Designing a minibinder against a Streptomyces ArsR-type protein

A tyrosine, its large aromatic ring carried on a helix next to two small alanines, was the most distinctive residue of the binding site. The target was an HTH arsR-type domain-containing protein from Streptomyces, and the site ran along that helix and onto neighbouring strands, mixing arginines with nonpolar side chains.

Target sequence: MHAVQEPPDVVFLPVRTTTAPFEDAEVGAMVAMLKTLGGPIRVRLLQTLALQELSVGELTERVGVHYAAVSQSLTRLRAAGLVTARRSGNRLLYRTTNPHLPSLLATVLHLAAHAAPPEPDNLRDHH

Starting binder, 79 residues: MEEMKRALREFGERNPPLARLARAAYDELDRGGLSLEEIIDALPEEAAEVVREENPSDEQLFAFFSMINRRYDRIARRQ

Modelled complex:
Amino acid sequence: MHAVQEPPDVVFLPVRTTTAPFEDAEVGAMVAMLKTLGGPIRVRLLQTLALQELSVGELTERVGVHYAAVSQSLTRLRAAGLVTARRSGNRLLYRTTNPHLPSLLATVLHLAAHAAPPEPDNLRDHH
Amino acid sequence: MEEMKRALREFGERNPPLARLARAAYDELDRGGLSLEEIIDALPEEAAEVVREENPSDEQLFAFFSMINRRYDRIARRQ
């Protein structure tokens, strides 16, 4: 019955973020994941695969990069558990594994877009 | 075909973290799956395991796939 606007206190389990520091192993895993995601080809592959399963050849066409770069990037993403592949006939089709990945990428994009000041001199009109 | 097998052996010697992956590609050539896509499609599980276990550099991985792609082009043209 929240008639107006709903704050984001939707069960994001703030207990874990407020009651204890991350363990060292968790921090290490987070850093490794961020490093894996920190490539433009990898980001484009993940965005493309979030929409449908595709082969390496199809990804090469869609992303517009060299076949070796796609293969190298998919290998990194698969090793990190971010994509998986299944055989379909005589081809291998890739897909993303984690349904939260698109939301994460969108959040990172939002942060990147808002990290720069709105204007260098703070005199921009605020409408 | 024998040119590619020799190249894979030499690559594995020069790039120890990828020696297992180079051997897996060598074995796929022996099985006779000859299209580039067939060879590459046979490797992803081994490649992922090698990356997790050996942590090769991005440059090493790129060089591996570039070598296969370039040399496969030569094999395909001879047919």
């Amino acid at each position: 019955m929240h008639a107006v606007q709903e704050p984001p206190d939707v069960v994001f389990l703030p207990v874990r973020t407020t009651t204890a520091p991350f363990e060292d192993a968790e921090v290490g895993a987070m850093v490794a994941m961020l490093k894996t995601l920190g490539g433009p080809i990898r980001v484009r592959l993940l965005q493309t695969l979030a929409l449908q399963e595709l082969s390496v050849g199809e990804l090469t066409e869609r992303v517009g990069v060299h076949y070796a770069a796609v293969s190298q990037s998919l290998t990194r993403l698969r090793a990190a558990g971010l994509v998986t592949a299944r055989r379909s006939g005589n081809r291998l089709l890739y897909r993303t594994t984690n349904p939260h990945l698109p939301s994460l990428l969108a959040t990172v994009l939002h942060l990147a877009a808002h990290a720069a000041p709105p204007e260098p001199d703070n005199l921009r009109d605020h409408h | 075909m024998e040119e590619m097998k020799r190249a894979l052996r030499e690559f594995g010697e020069r790039n120890p973290p990828l020696a297992r992956l180079a051997r897996a590609a060598y074995d796929e050539l022996d099985r006779g799956g000859l299209s580039l896509e067939e060879i590459i499609d046979a490797l992803p599980e081994e490649a992922a395991e090698v990356v997790r276990e050996e942590n090769p550099s991005d440059e090493q991985l790129f060089a591996f796939f570039s070598m296969i792609n370039r040399r496969y082009d030569r094999i395909a043209r001879r047919q």

In the starting model, helix 3 of the binder reached from target Y67 across to R78, A79, R87 and L92, while helix 4 lay along the target helix from A68 to R76. However reasonable they may look, all structures and binding effects here were computed, not measured. Each mutant was made from the best design so far, called the parent, and compared with it.

1. F65Q, in binder helix 4, was predicted to diminish binding greatly. The parent's phenylalanine lay against target A68, S71 and Q72, whereas the mutant could not be placed on the target with confidence. A flat, nonpolar ring can cover the shallow surface left by small residues, and a flexible, polar glutamine was probably a poor substitute. F65 was kept.

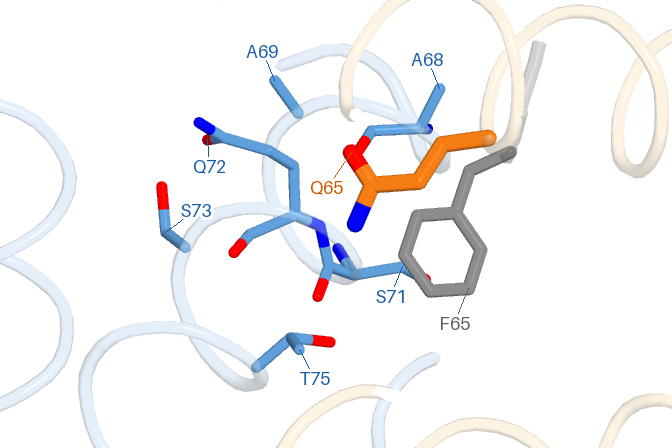
F65Q laid onto the parent's pose near target A68, S71 and Q72, with the old side chain in gray, the new one in orange and target residues in blue. Here and below, any dashes link polar atoms that lie close in one sampled model; the text follows the consensus of the predictions, so the two can differ.

2. N69W, a turn further along helix 4, was predicted to boost binding. The asparagine had only grazed target H66, but the tryptophan rested against target Y67, and this pairing of aromatic surfaces plausibly supplied the gain. Binder P44 also exchanged its contact with target L92 for one with S71. The mutant became the parent.

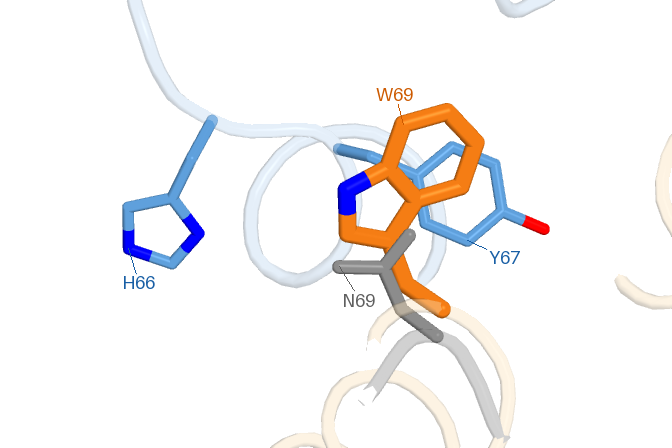
N69W with target H66 and Y67.

3. E45L, in binder helix 3, was superior by the score. The glutamate had formed a salt bridge with target R78. Leucine gave that up while retaining the packing against R78 and a backbone hydrogen bond to target Y94; elsewhere, binder V51 eased away from target R76. An arginine has a hydrocarbon stem as well as a charged tip, and nonpolar contact here was apparently worth more than the charge pair. The edit was carried forward.

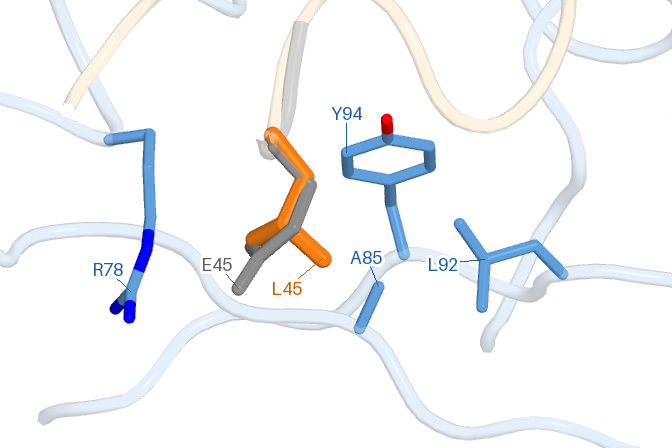
E45L among target R78, A85, L92 and Y94.

4. E38I, also in helix 3, was predicted to stabilize the complex. Where glutamate had scarcely reached target N90, isoleucine nestled against R87, N90, R91 and L92. Binder E37 and D41 gained contact with target R91, and D41 hydrogen-bonded to the backbone of L92, although binder L45 lost its bond to target Y94. The branched, nonpolar side chain seemed to seat this end of the helix against the target's strands and their connecting loop. This mutant took over as parent.

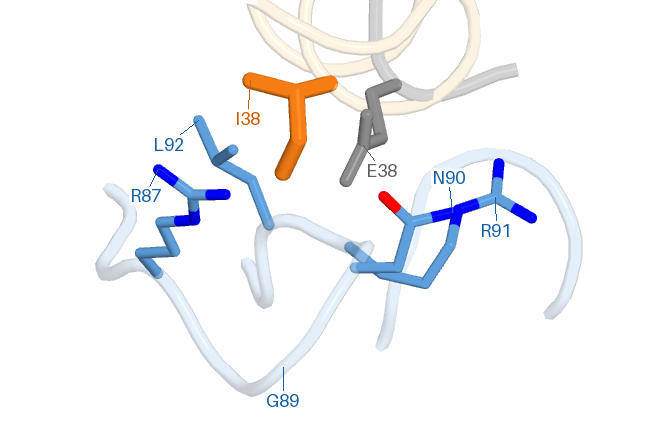
E38I beside target R87, N90, R91 and L92.

5. A47T, in helix 3, was far inferior by the score. Both residues touched target T75, and binder V51 and F65 now did too, but binder I38 lost its packing against target R87, R91 and L92. The bulkier, β-branched threonine may have shifted the helix at a spot that had room only for a methyl group. Alanine stayed.

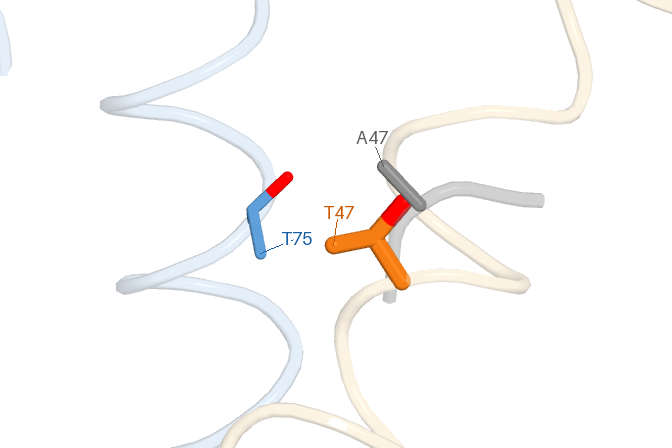
A47T next to target T75.

6. I40V, in helix 3, was predicted to be neutral. Valine leaned on target Y67 as isoleucine had, which suggested that the extra carbon of isoleucine contributed little. The parent was unchanged.

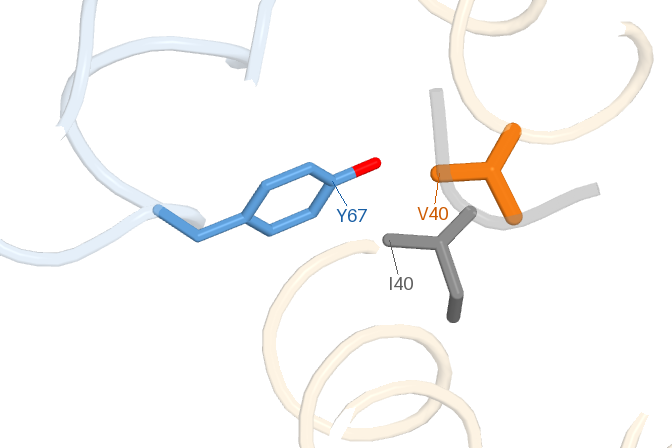
I40V next to target Y67.

7. I38E and E49D, made together in helix 3, were predicted to be deleterious. Glutamate at 38 kept contact with target N90 but not with R87, R91 or L92, and binder E37 and D41 lost packing in the same region. Neither residue at 49 touched the target steadily, and binder V51 gained contact with target T75. The losses pointed toward position 38, but this mutant alone could not separate the edits. Neither was adopted.

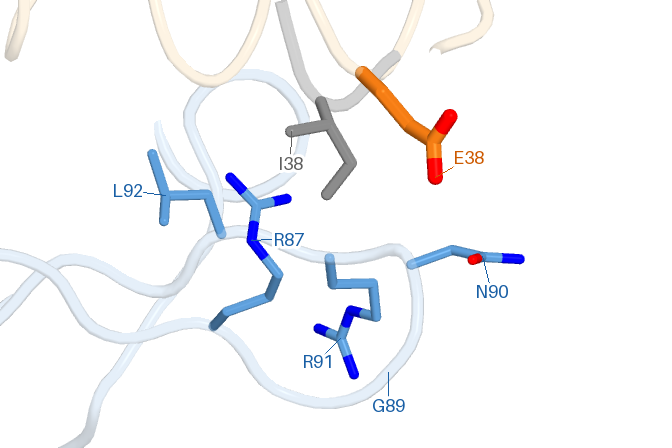
I38E with target R87, N90, R91 and L92.

8. P44D, in helix 3, was predicted to destabilize the complex severely. The proline ring had fitted against target S71, L74 and Y94. Aspartate instead met target L92 and R78, forming a salt bridge with the latter, and new salt bridges joined binder D41 to target R87 and binder D58 to target R42. Meanwhile, binder E37 and I38 lost packing around target R87, N90 and R91. The added charge pairs apparently could not repay the loss of a close nonpolar fit, and P44 remained.

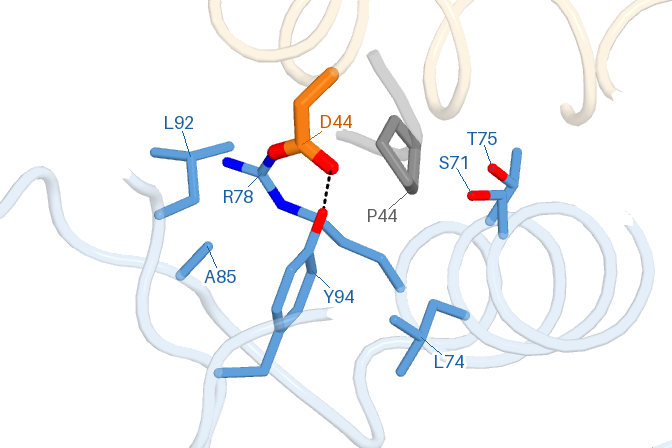
P44D among target S71, L74, R78, L92 and Y94.

9. P17K, in a binder loop, gave a mutant far inferior by the score. The proline had no lasting contact with the target, yet the mutant had no reliable docked arrangement. Contacts did not explain this; proline restricts the backbone and might have helped to hold the binder's fold. The edit was dropped.

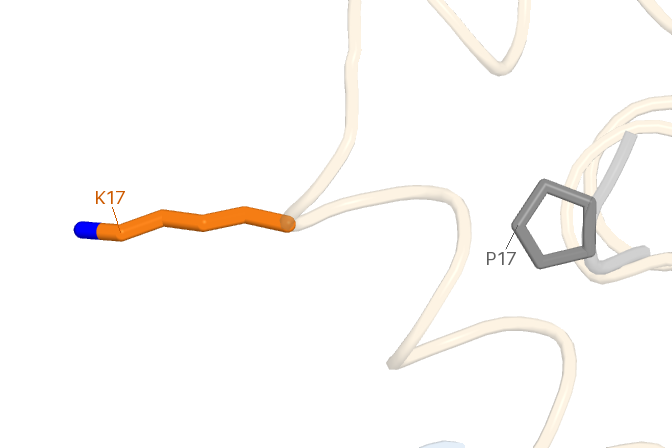
P17K laid onto the parent's pose, with no target residue close enough to be drawn.

10. L34E, in the loop before helix 3, and V51S, within that helix, were together predicted to be beneficial. Leucine had only brushed target R87, whereas glutamate formed a salt bridge with it. Serine, like valine, made only glancing contact near target T75 and R76. Binder E37 also gained a hydrogen bond to target N90, and binder I68 met target Y67. The new charge pair was a plausible cause, but neither edit was tested alone. Both passed into the new parent.

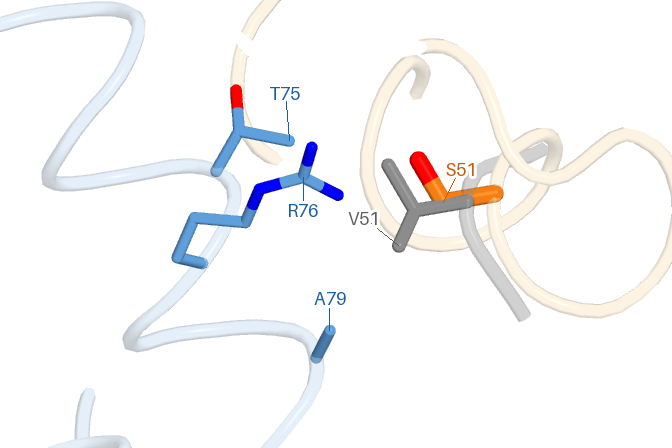
V51S near target T75, R76 and A79.

11. I38E, now on its own, was predicted to diminish binding. The isoleucine's packing against target R87, N90, R91 and L92 dwindled to faint contact with R87 and N90. Binder E34 lost its salt bridge, and binder S35 and E37 lost their hydrogen bonds to target N90. In agreement with mutants 4 and 7, isoleucine appeared to hold its polar neighbours in position, and it was retained.

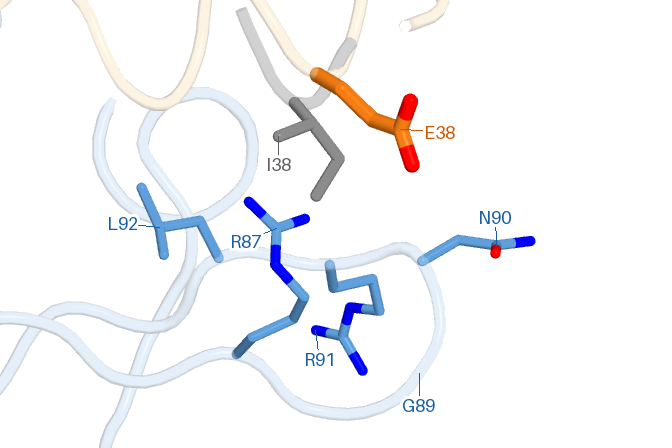
I38E beside target R87, G89, N90, R91 and L92.

12. A25V, in helix 2, combined with I38F was predicted to be strongly deleterious. In the parent, A25 had no steady target contact and I38 sat against the target's strands and loop; for the mutant, the binding geometry was uncertain. Phenylalanine might have been too large for that niche, or valine might have crowded the binder's own fold. The effects could not be separated, and both edits were discarded.

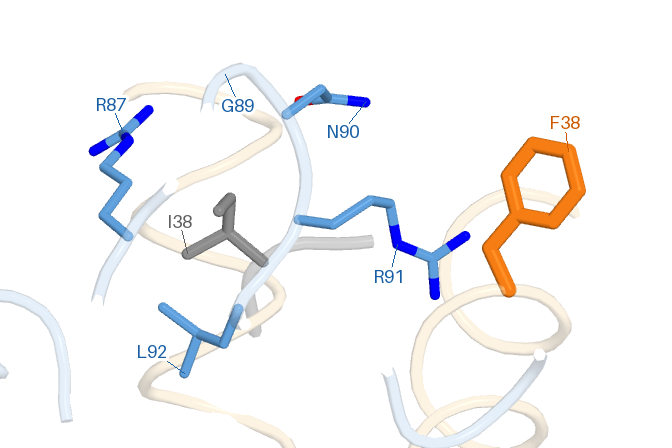
I38F laid onto the parent's pose near target R87, N90, R91 and L92.

13. D58N, in helix 4, was predicted to destabilize the complex greatly. The aspartate had formed a salt bridge with target R76 and met target Q72 through packing and a backbone hydrogen bond. With asparagine, no trustworthy placement emerged. Because the two side chains are almost the same size, the missing negative charge was the likeliest reason. D58 was kept.

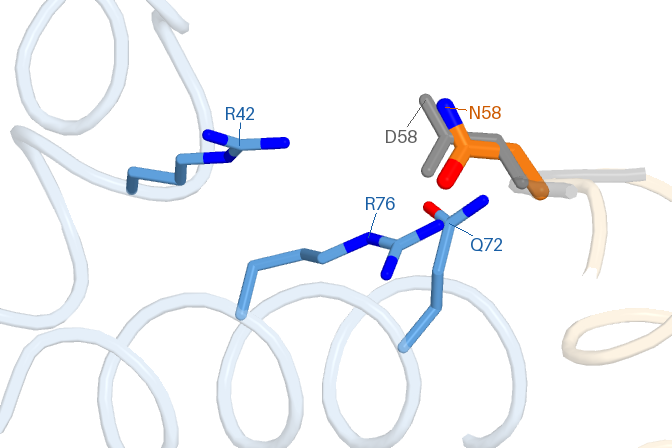
D58N laid onto the parent's pose near target R42, Q72 and R76.

14. I68M, in helix 4, was about level with the parent by the score. Isoleucine had touched target Y67, while methionine found no consistent partner, so that contact was probably a minor one. The parent stood.

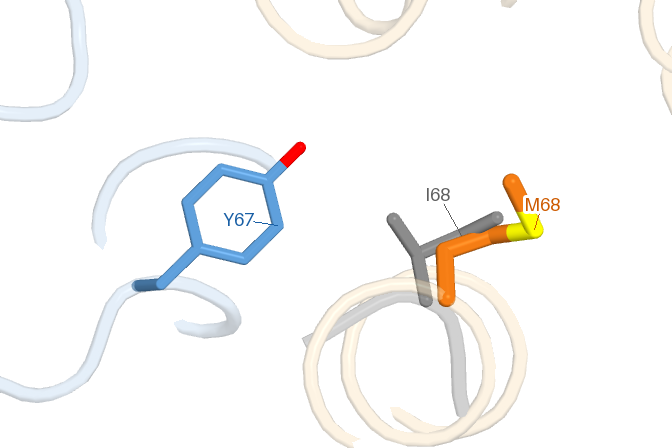
I68M with target Y67.

15. L45I, in helix 3, was predicted to leave binding essentially unchanged. Isoleucine preserved the leucine's contacts with target R78 and Y94 but not with A85. Taken with mutant 3, this suggested that nonpolar character mattered more here than exact shape. Leucine stayed.

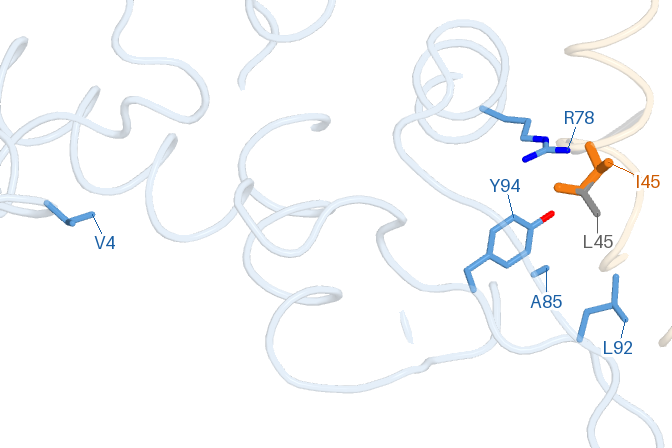
L45I among target R78, A85, L92 and Y94.

16. I40V, repeated on the newer parent, was again predicted to be neutral. Either side chain reached target Y67, so the tolerance seen in mutant 6 had survived the edits at binder positions 34 and 51. The edit was not carried forward.

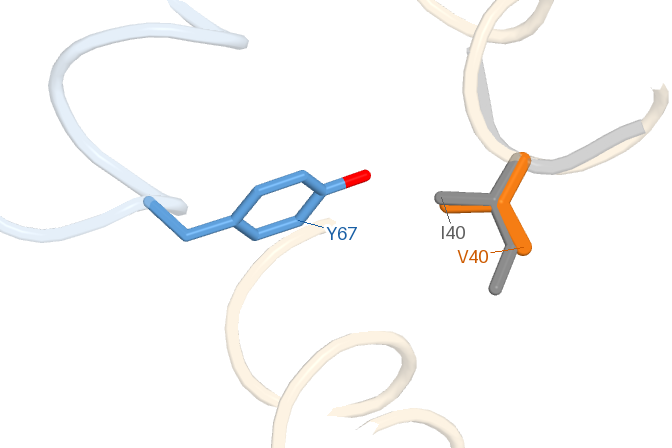
I40V beside target Y67.

17. L21D, in helix 2, was predicted to diminish binding sharply. The leucine made no persistent target contact, and the mutant could not be docked with any certainty. Interface contacts offered no explanation, though a charge in place of a possibly buried leucine could have disrupted the binder's core. L21 was retained.

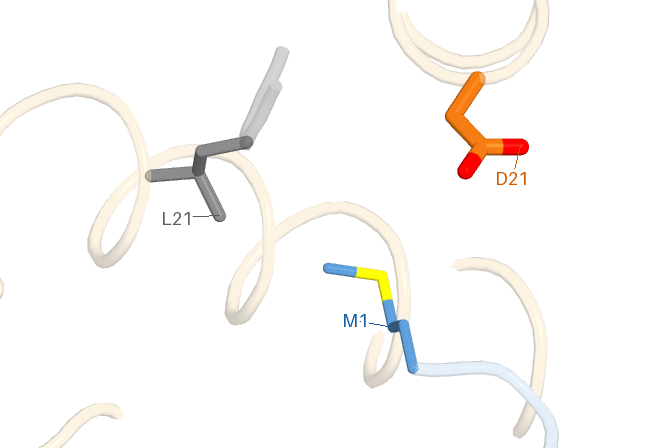
L21D laid onto the parent's pose, with target M1.

The best design overall was mutant 10, which carried L34E, E38I, E45L, V51S and N69W. It was far superior to the start by the score, and its interface was predicted with confidence.

Final sequence: MEEMKRALREFGERNPPLARLARAAYDELDRGGESLEIIIDALPLEAAEVSREENPSDEQLFAFFSMIWRRYDRIARRQ

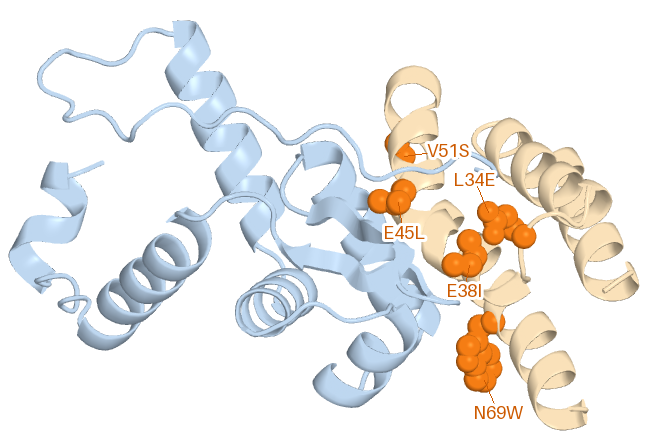
The whole final complex, with the target in pale blue, the binder in pale orange and the side chains that differ from the start as orange spheres.

Against this target, the predictions favored a close nonpolar fit bordered by acidic side chains. On binder helix 4, that meant aromatic rings at 65, over target A68, S71 and Q72, and at 69, against target Y67, with a negative charge at 58 facing target R76. On helix 3, it meant isoleucine at 38 against the target's strands and loop, compact proline and alanine at 44 and 47, and leucine or isoleucine at 45 beside target R78 and Y94. Glutamate at 34, facing target R87, was favored as part of a pair with serine at 51. Positions 40 and 68 tolerated conservative nonpolar edits.

The predictions disfavored acidic residues at binder positions 38, 44 and 45 despite the nearby target arginines, along with threonine at 47, glutamine at 65 and loss of the charge at 58. They also favored leaving binder P17 and L21 alone, probably because these supported the fold that presented the binding helices.